Nanobody variants against a Paraburkholderia Hsp90 ATPase activator homolog

The target was the Activator of Hsp90 ATPase homolog 1-like protein from Paraburkholderia.

Target sequence, possibly a single domain: MEMTYASCTVGVTAGVADGNLVASVRIYWPSNEDAAMQTYEFEVPGNFLDEKEAIVFGTEWAKEWIDEHCV

Starting nanobody (VHH), numbered sequentially along the chain: EVQLVESGGGLVQAGGSLRLSCAASGFTFSSYLMGWYRQAPGKQRVVVATISSRGRALYPDSVKGRFTISRDNAKNTVYLQMNSLKPEDTAVYYCAKWDSWNLSDIHWGQGTQVTVSS

Backbone model:
């Protein structure tokens, strides 16, 4: 799943690690320089019931992080 | 130096409640996203709740409606109110602080044991 939020691009996918669903969050931060876009990657392991829950949680987490950093 | 000290864990019967506290120092507490993770024996550490610097909380469905994260910026403290506890909630609970610019750089407390008996 990929979306734009507050000038950042957010991609969230669900994966499996050690038999548990994890949300893999990617945040593409627009640079104020002429340099390449900044990319942040983070995994959110949880006891998620399915891929939909993992993606929703990771997406909402990313929005909260962006509200604090990417404005 | 960043320090996170958890307290409030213990033994409780299923259906019971506990309130965890995390005393924070060594950083500007009000500016950081904070959270609680837990680790059951033989399992990886997993997210339980997060709270933004603005006070917005997120929960996985397994604890939503039962757990409430809160923060008191005047006391540099994060709380986790746990209600309707189940045996599957048994774990070591860790307070967590995310770095502003390196999301994989998480500072952890020492943890507090929560044991829920049936």
């Amino acid at each position: 799943m990929e979306m734009t939020y507050a000038s950042c691009t957010v991609g969230v996918t669900a994966g499996v690690a050690d038999g548990n669903l994890v949300a893999s969050v990617r945040i593409y931060w627009p640079s104020n320089e002429d340099a390449a876009m900044q990319t942040y990657e983070f995994e959110v392991p949880g006891n998620f019931l399915d891929e939909k829950e993992a993606i929703v949680f990771g997406t909402e987490w990313a929005k909260e992080w962006i509200d604090e950093h990417c404005v | 130096e960043v320090q996170l000290v958890e307290s409030g864990g213990g033994l409780v019967q299923a259906g019971g409640s506990l309130r965890l506290s995390c005393a924070a120092s060594g950083f500007t507490f009000s500016s950081y996203l904070m959270g609680w993770y837990r680790q059951a024996p033989g399992k990886q550490r997993v997210v339980v709740a997060t709270i933004s610097s603005r006070g917005r909380a997120l929960y996985p469905d397994s604890v939503k409606g039962r757990f409430t994260i809160s923060r008191d910026n005047a006391k540099n403290t994060v709380y986790l109110q746990m209600n309707s506890l189940k045996p599957e909630d048994t774990a070591v609970y860790y307070c967590a602080k995310w770095d502003s610019w390196n999301l994989s750089d998480i500072h952890w407390g020492q943890g507090t044991q929560v044991t829920v008996s049936s």

All structures and effects on binding described here came from computed models of the complex and were not measured.

Round 1 made two edits in the binder's CDR2, S52Y and L58R. S52 had rested against target E64, and L58 against the helical target residues F57, E60 and W61. The computed verdict on the pair was a large loss relative to the starting design, which remained the running best. The variant could not be placed reliably on the target. A bulky ring at 52 may have crowded the helix, or a charge at 58 may have suited the aromatic surface poorly.

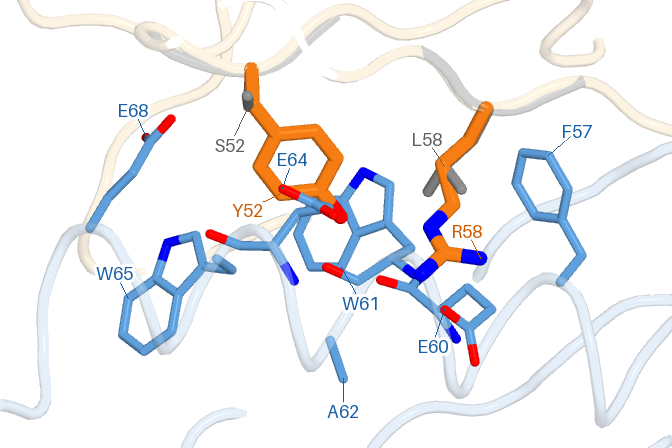
S52Y and L58R laid onto the earlier design's pose, with old side chains in gray, new ones in orange and target residues, including F57, W61 and E64, in blue. Here and below, any dashes link polar atoms that lie close in one sampled model; the text follows the consensus of the predictions, so the two can differ.

Round 2 combined S52D with S104T in CDR3. Binder S52 lay against target E64, while S104 only grazed target F42. The predicted outcome was a loss of affinity, and neither edit was kept. No dependable pose emerged, although repulsion between the new aspartate and target E64 was a plausible cause.

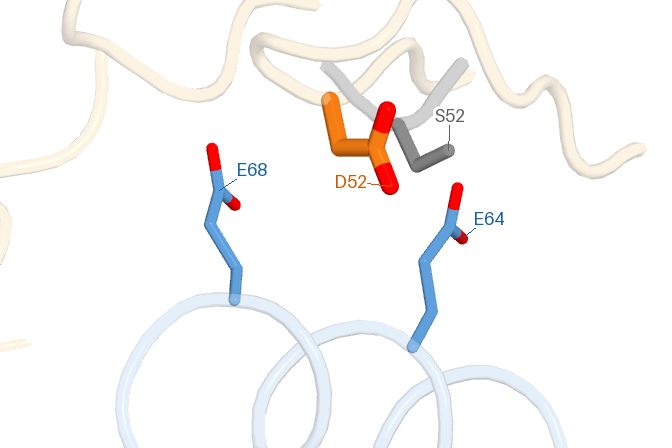
S52D with target E64 and E68.

Round 3 tried R54Y and Y59P, both in CDR2. R54 had hydrogen-bonded to the backbone of target D67, and Y59 had made marginal contact with target F57. In this variant, predicted recognition of the target was poorer, so the starting design stayed. The binding geometry was uncertain. Losing a positive charge beside an acidic helix could have hurt, as could a proline distorting the binder's backbone.

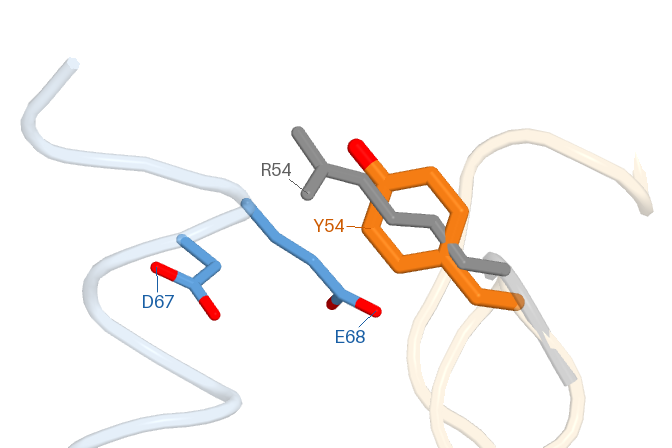
R54Y with target D67 and E68.

Round 4 paired Y59N with S104V, replacing residues that only brushed target F57 and F42, respectively. Put simply, the edits were predicted to make the binder stick less tightly, and they were dropped. The model gave no trustworthy placement, and the faint original contacts did not explain the loss.

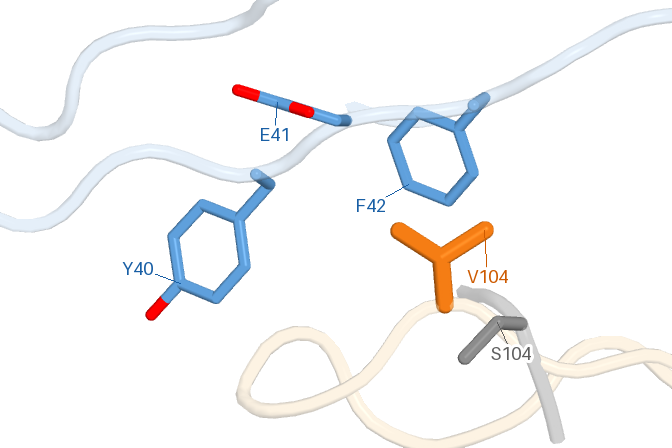
S104V with target Y40, E41 and F42.

Round 5 introduced S53T and R56K in CDR2. S53 had hydrogen-bonded to target E68 through both backbone and side chain, and R56 had lain against target E64 in a salt bridge. Predicted affinity after these edits stood above that of the running best, and both were carried forward. T53 kept the hydrogen bonds and added packing against E68, while K56 preserved the packing and salt bridge at E64. Threonine's extra methyl group may have improved the fit, but neither edit was tested alone.

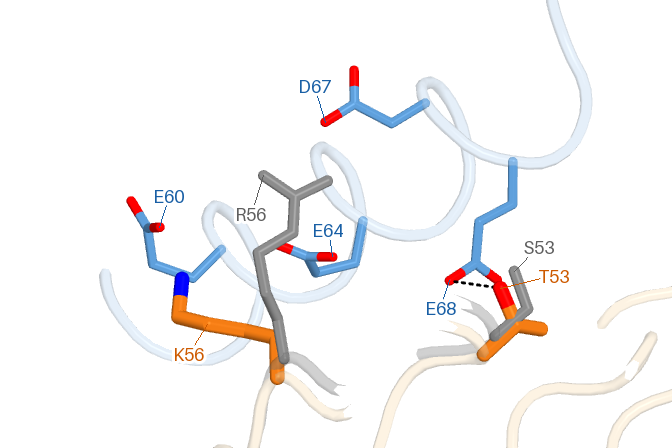
S53T and R56K with target E60, E64, D67 and E68.

Round 6 made L33E in CDR1 and S100T in CDR3. In the running best, L33 touched target W65 and E68, and the backbone of S100 hydrogen-bonded to W65. The computed verdict was neutral, and the edits were not adopted. E33 packed against target W61 and hydrogen-bonded to it, but sat near the like charge of E68. T100 retained the backbone bond and touched target H69. Elsewhere, binder S52 gained a hydrogen bond to target E64 as K56 lost its salt bridge there, so gains and costs may have cancelled.

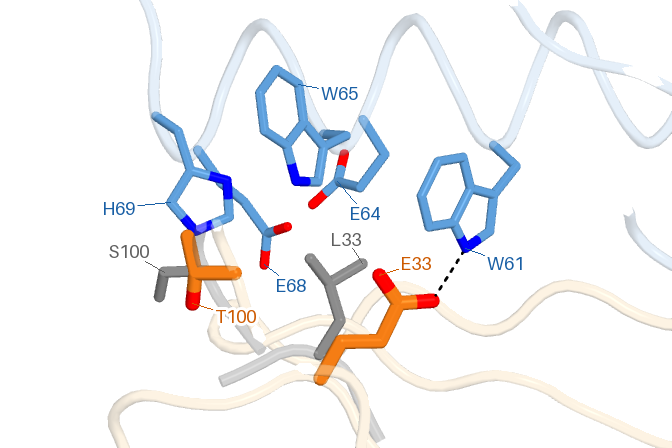
L33E and S100T with target W61, W65, E68 and H69.

Round 7 tested T50R alone, at a CDR2 position that rested on target W61. The predicted outcome was a large loss of affinity, leaving the running best unchanged. No reliable complex was obtained. Arginine was probably too long and too highly charged for a site where a small residue met an aromatic surface.

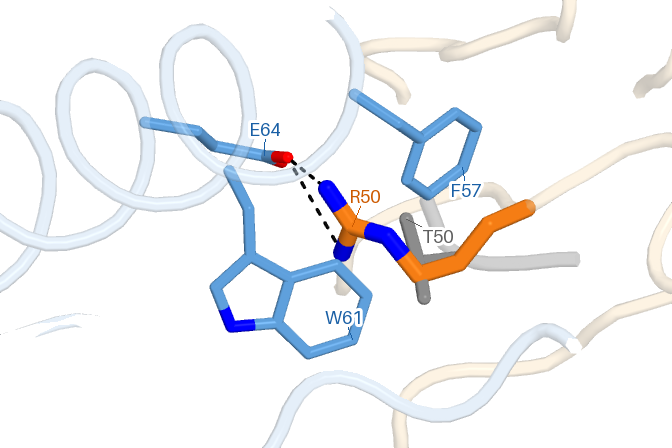
T50R with target F57, W61 and E64.

Round 8 made the single edit L33S, replacing the leucine that lay against target W65 and E68. In the L33S variant, modelled recognition of the target was better, and it became the running best. S33 hardly reached E68, and the binder shifted on the target. Framework Y37 now packed against target P45 and G46 and hydrogen-bonded to the P45 backbone. Binder V46 gave up its contacts with those residues, and Q44 lost its bond to the backbone of target A17. The smaller side chain may have let the whole binder settle more favorably, which the longer glutamate tried earlier may not have allowed.

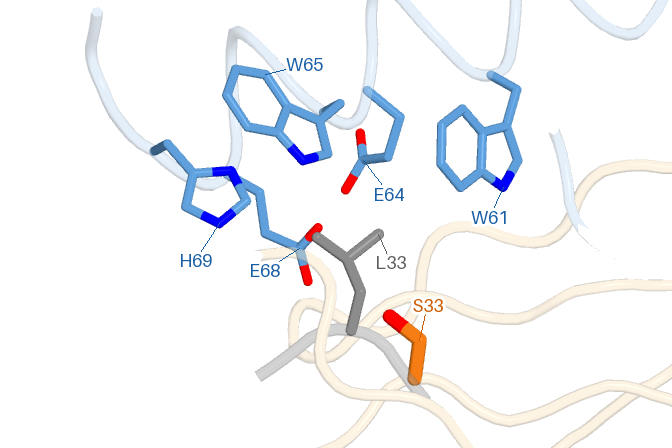
L33S with target W61, W65 and E68.

Round 9 placed two aspartates in CDR2, T53D and Y59D. T53 had hydrogen-bonded to target E68, and Y59 had skimmed target F57. In short, the binder was predicted to stick far less tightly, and the pair was discarded. D53 lost the hydrogen bonds and put a negative charge beside E68, while D59 remained peripheral. Binder R54 also lost its salt bridges to target E64 and D67. Repulsion from the acidic helix was the likeliest explanation, though the share of each edit was unresolved.

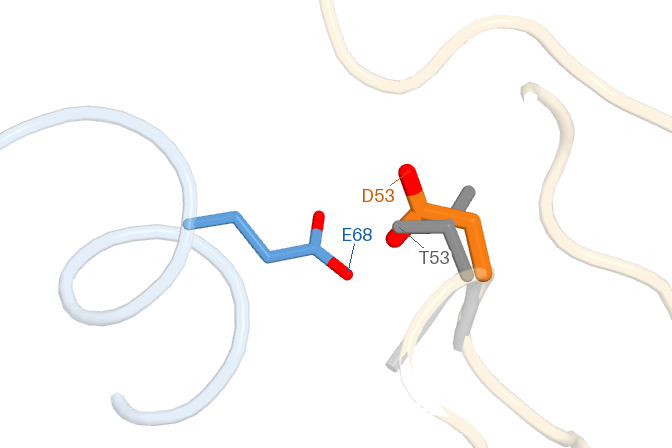
T53D with target E68.

Round 10 tested W101T in CDR3. The tryptophan had packed against target Y40, W65 and H69 and hydrogen-bonded to H69. Predicted affinity after W101T stood below that of the running best, so W101 stayed. T101 made no consistent contact with the target, and nearby binder L103 lost touch with target P45. Threonine was presumably too small to span this cluster of rings.

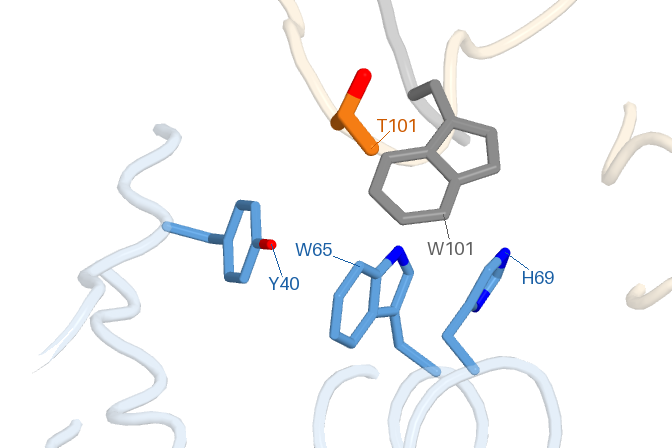
W101T with target Y40, W65 and H69.

Round 11 combined T50I with L103K in CDR3. In the current pose T50 touched target F57, and L103 sat against target F42, P45 and W61. The computed verdict was a large loss, and both edits were set aside. I50 reached both F57 and W61, but K103 left the hydrophobic patch and only grazed target E43. The backbone hydrogen bond between binder R45 and target N47 also disappeared. The cost of burying a lysine seemed the more likely cause, although T50I could not be cleared.

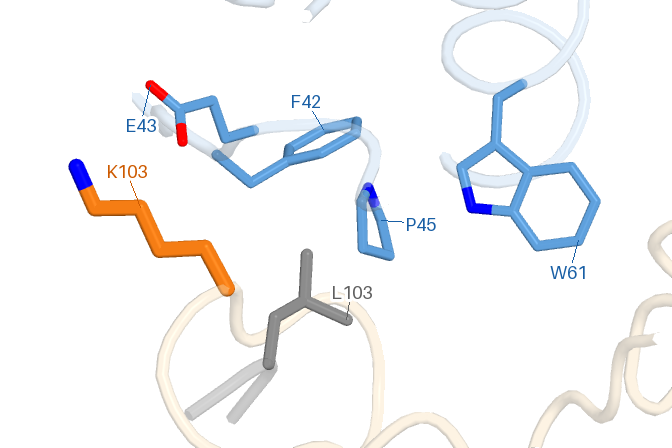
L103K with target F42, E43, P45 and W61.

Round 12 tried Y59M and S100F. Y59 lay at the fringe of target F57, while S100 hydrogen-bonded to target H69 and, through its backbone, to W65. The predicted outcome was a loss of affinity, and the running best held. M59 stayed marginal. F100 kept the backbone bond and packed against target W61, E64, W65 and E68, but lost the bond to H69. In CDR2, T53 lost its backbone bond to target E68 and R54 its salt bridge to target D67. The ring may have gained its packing at the expense of these polar contacts.

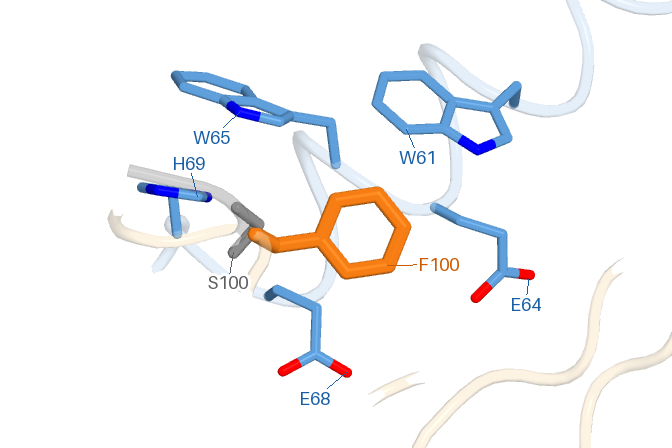
S100F with target W61, E64, W65, E68 and H69.

Round 13 paired K56R with W101T. K56 by then simply rested against target E64, and W101 contacted target Y40, W65 and H69. In this variant, predicted recognition was far poorer, and it was not kept. R56 formed salt bridges with target E60, E64 and D67, but binder R54 lost its own to E64 and D67, and T101 touched only H69. Since W101T alone had cost less, K56R appeared to add to the damage, perhaps because the two arginines competed for the same carboxylates.

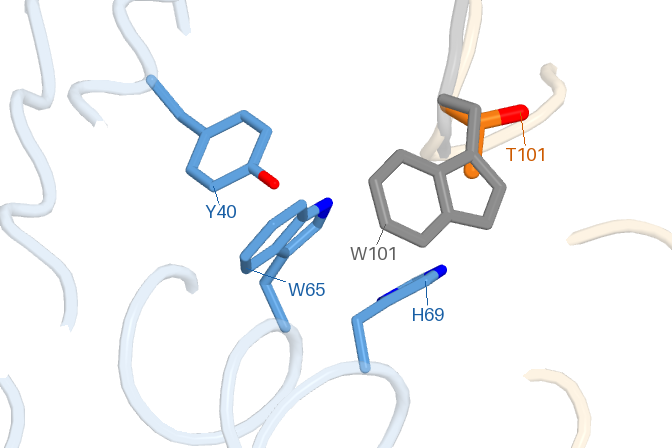
W101T with target Y40, W65 and H69.

Round 14 made Y59F and L103P. Y59 had only slight contact with target F57, and L103 occupied the patch formed by target F42, P45 and W61. Put simply, the pair was predicted to make the binder stick more tightly, and both edits joined the running best. F59 and P103 touched the same residues as their predecessors, so the contacts did not explain the gain. Proline might have stiffened CDR3 while keeping it nonpolar at this spot, but the effect could not be assigned to either edit.

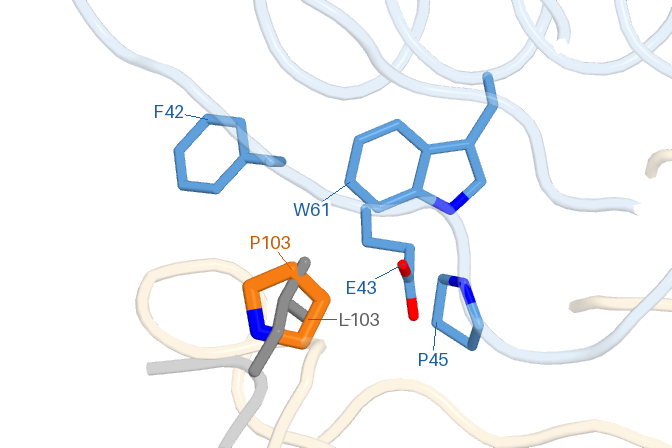
L103P with target F42, P45 and W61.

Round 15 tested W98M, at a CDR3 position that leaned on target P45. Predicted affinity after W98M stood far below that of the running best, and the tryptophan was retained. M98 still touched P45 and also reached target W61, but the framework contacts rearranged. Although some new ones formed, binder Q44 lost its bond to the backbone of target L21, and R45 lost its backbone-to-backbone pairing with target N47. The rigid indole may have supported the pose in a way that flexible methionine could not.

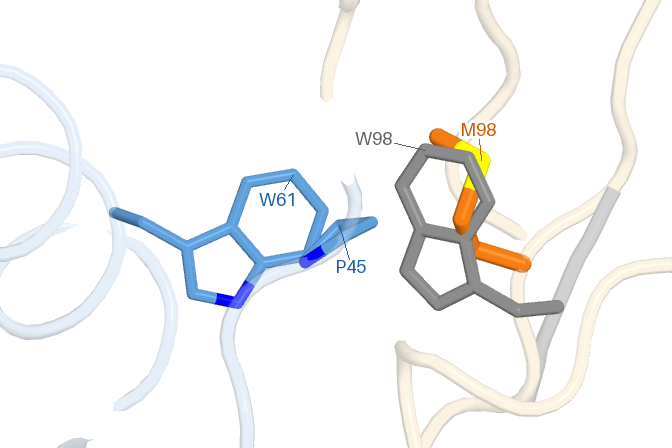
W98M with target P45 and W61.

Round 16 combined S52R and W98Y. S52 had hydrogen-bonded to target E64 and packed against E64 and E68, and W98 lay on target P45. The computed verdict was a large loss, and neither edit was taken up. R52 touched target W61 and formed a salt bridge with E68, while Y98 contacted P45 and W61. The Q44 bond to target L21 and the R45 pairing with target N47 were lost again. That echo of W98M suggested a need for tryptophan at 98, though bulk at 52 may also have contributed.

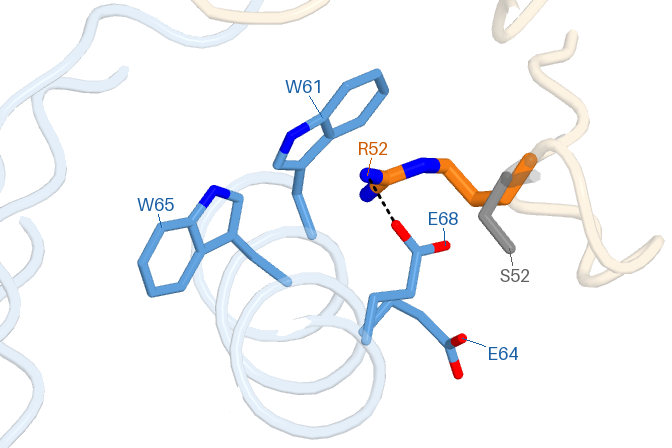
S52R with target W61, E64, W65 and E68.

The best design overall came from round 14. It carried L33S, S53T, R56K, Y59F and L103P, had a confidently modelled interface, and was predicted to bind far better than the start.

Final sequence: EVQLVESGGGLVQAGGSLRLSCAASGFTFSSYSMGWYRQAPGKQRVVVATISTRGKALFPDSVKGRFTISRDNAKNTVYLQMNSLKPEDTAVYYCAKWDSWNPSDIHWGQGTQVTVSS

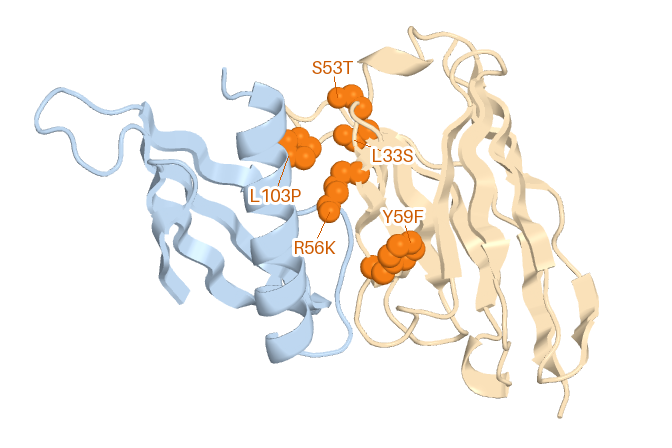
The whole final complex, with the target in pale blue, the binder in pale orange and the side chains that differ from the start as orange spheres.

The predictions favored a binder that met the target's acidic helix, at E64, D67 and E68, with small hydrogen-bonding residues at 52 and 53, arginine at 54 and lysine at 56. Along the target's aromatic surface they favored compact, uncharged side chains, with T50 and L58 against target F57, and P103 against target F42, P45 and W61. Tryptophan was preferred at binder position 98, beside target P45, and at 101, against target Y40, W65 and H69. Serine suited binder positions 33 and 100. The framework carried part of the interface too, with binder Y37 and Q44 to V47 lying along the target loop from P45 to L49.

The variants predicted to bind less well included those with aspartate at binder position 52 or 53, a positive charge at 50, 58 or 103, a bulky residue at 52 or 100, or a replacement for either of those tryptophans. Many of these edits were seen only in pairs, so the case for avoiding them was firmest for T50R, W98M and W101T. New local contacts generally did not improve predicted binding when they came with the loss of binder R54's salt bridges or binder R45's backbone pairing with target N47.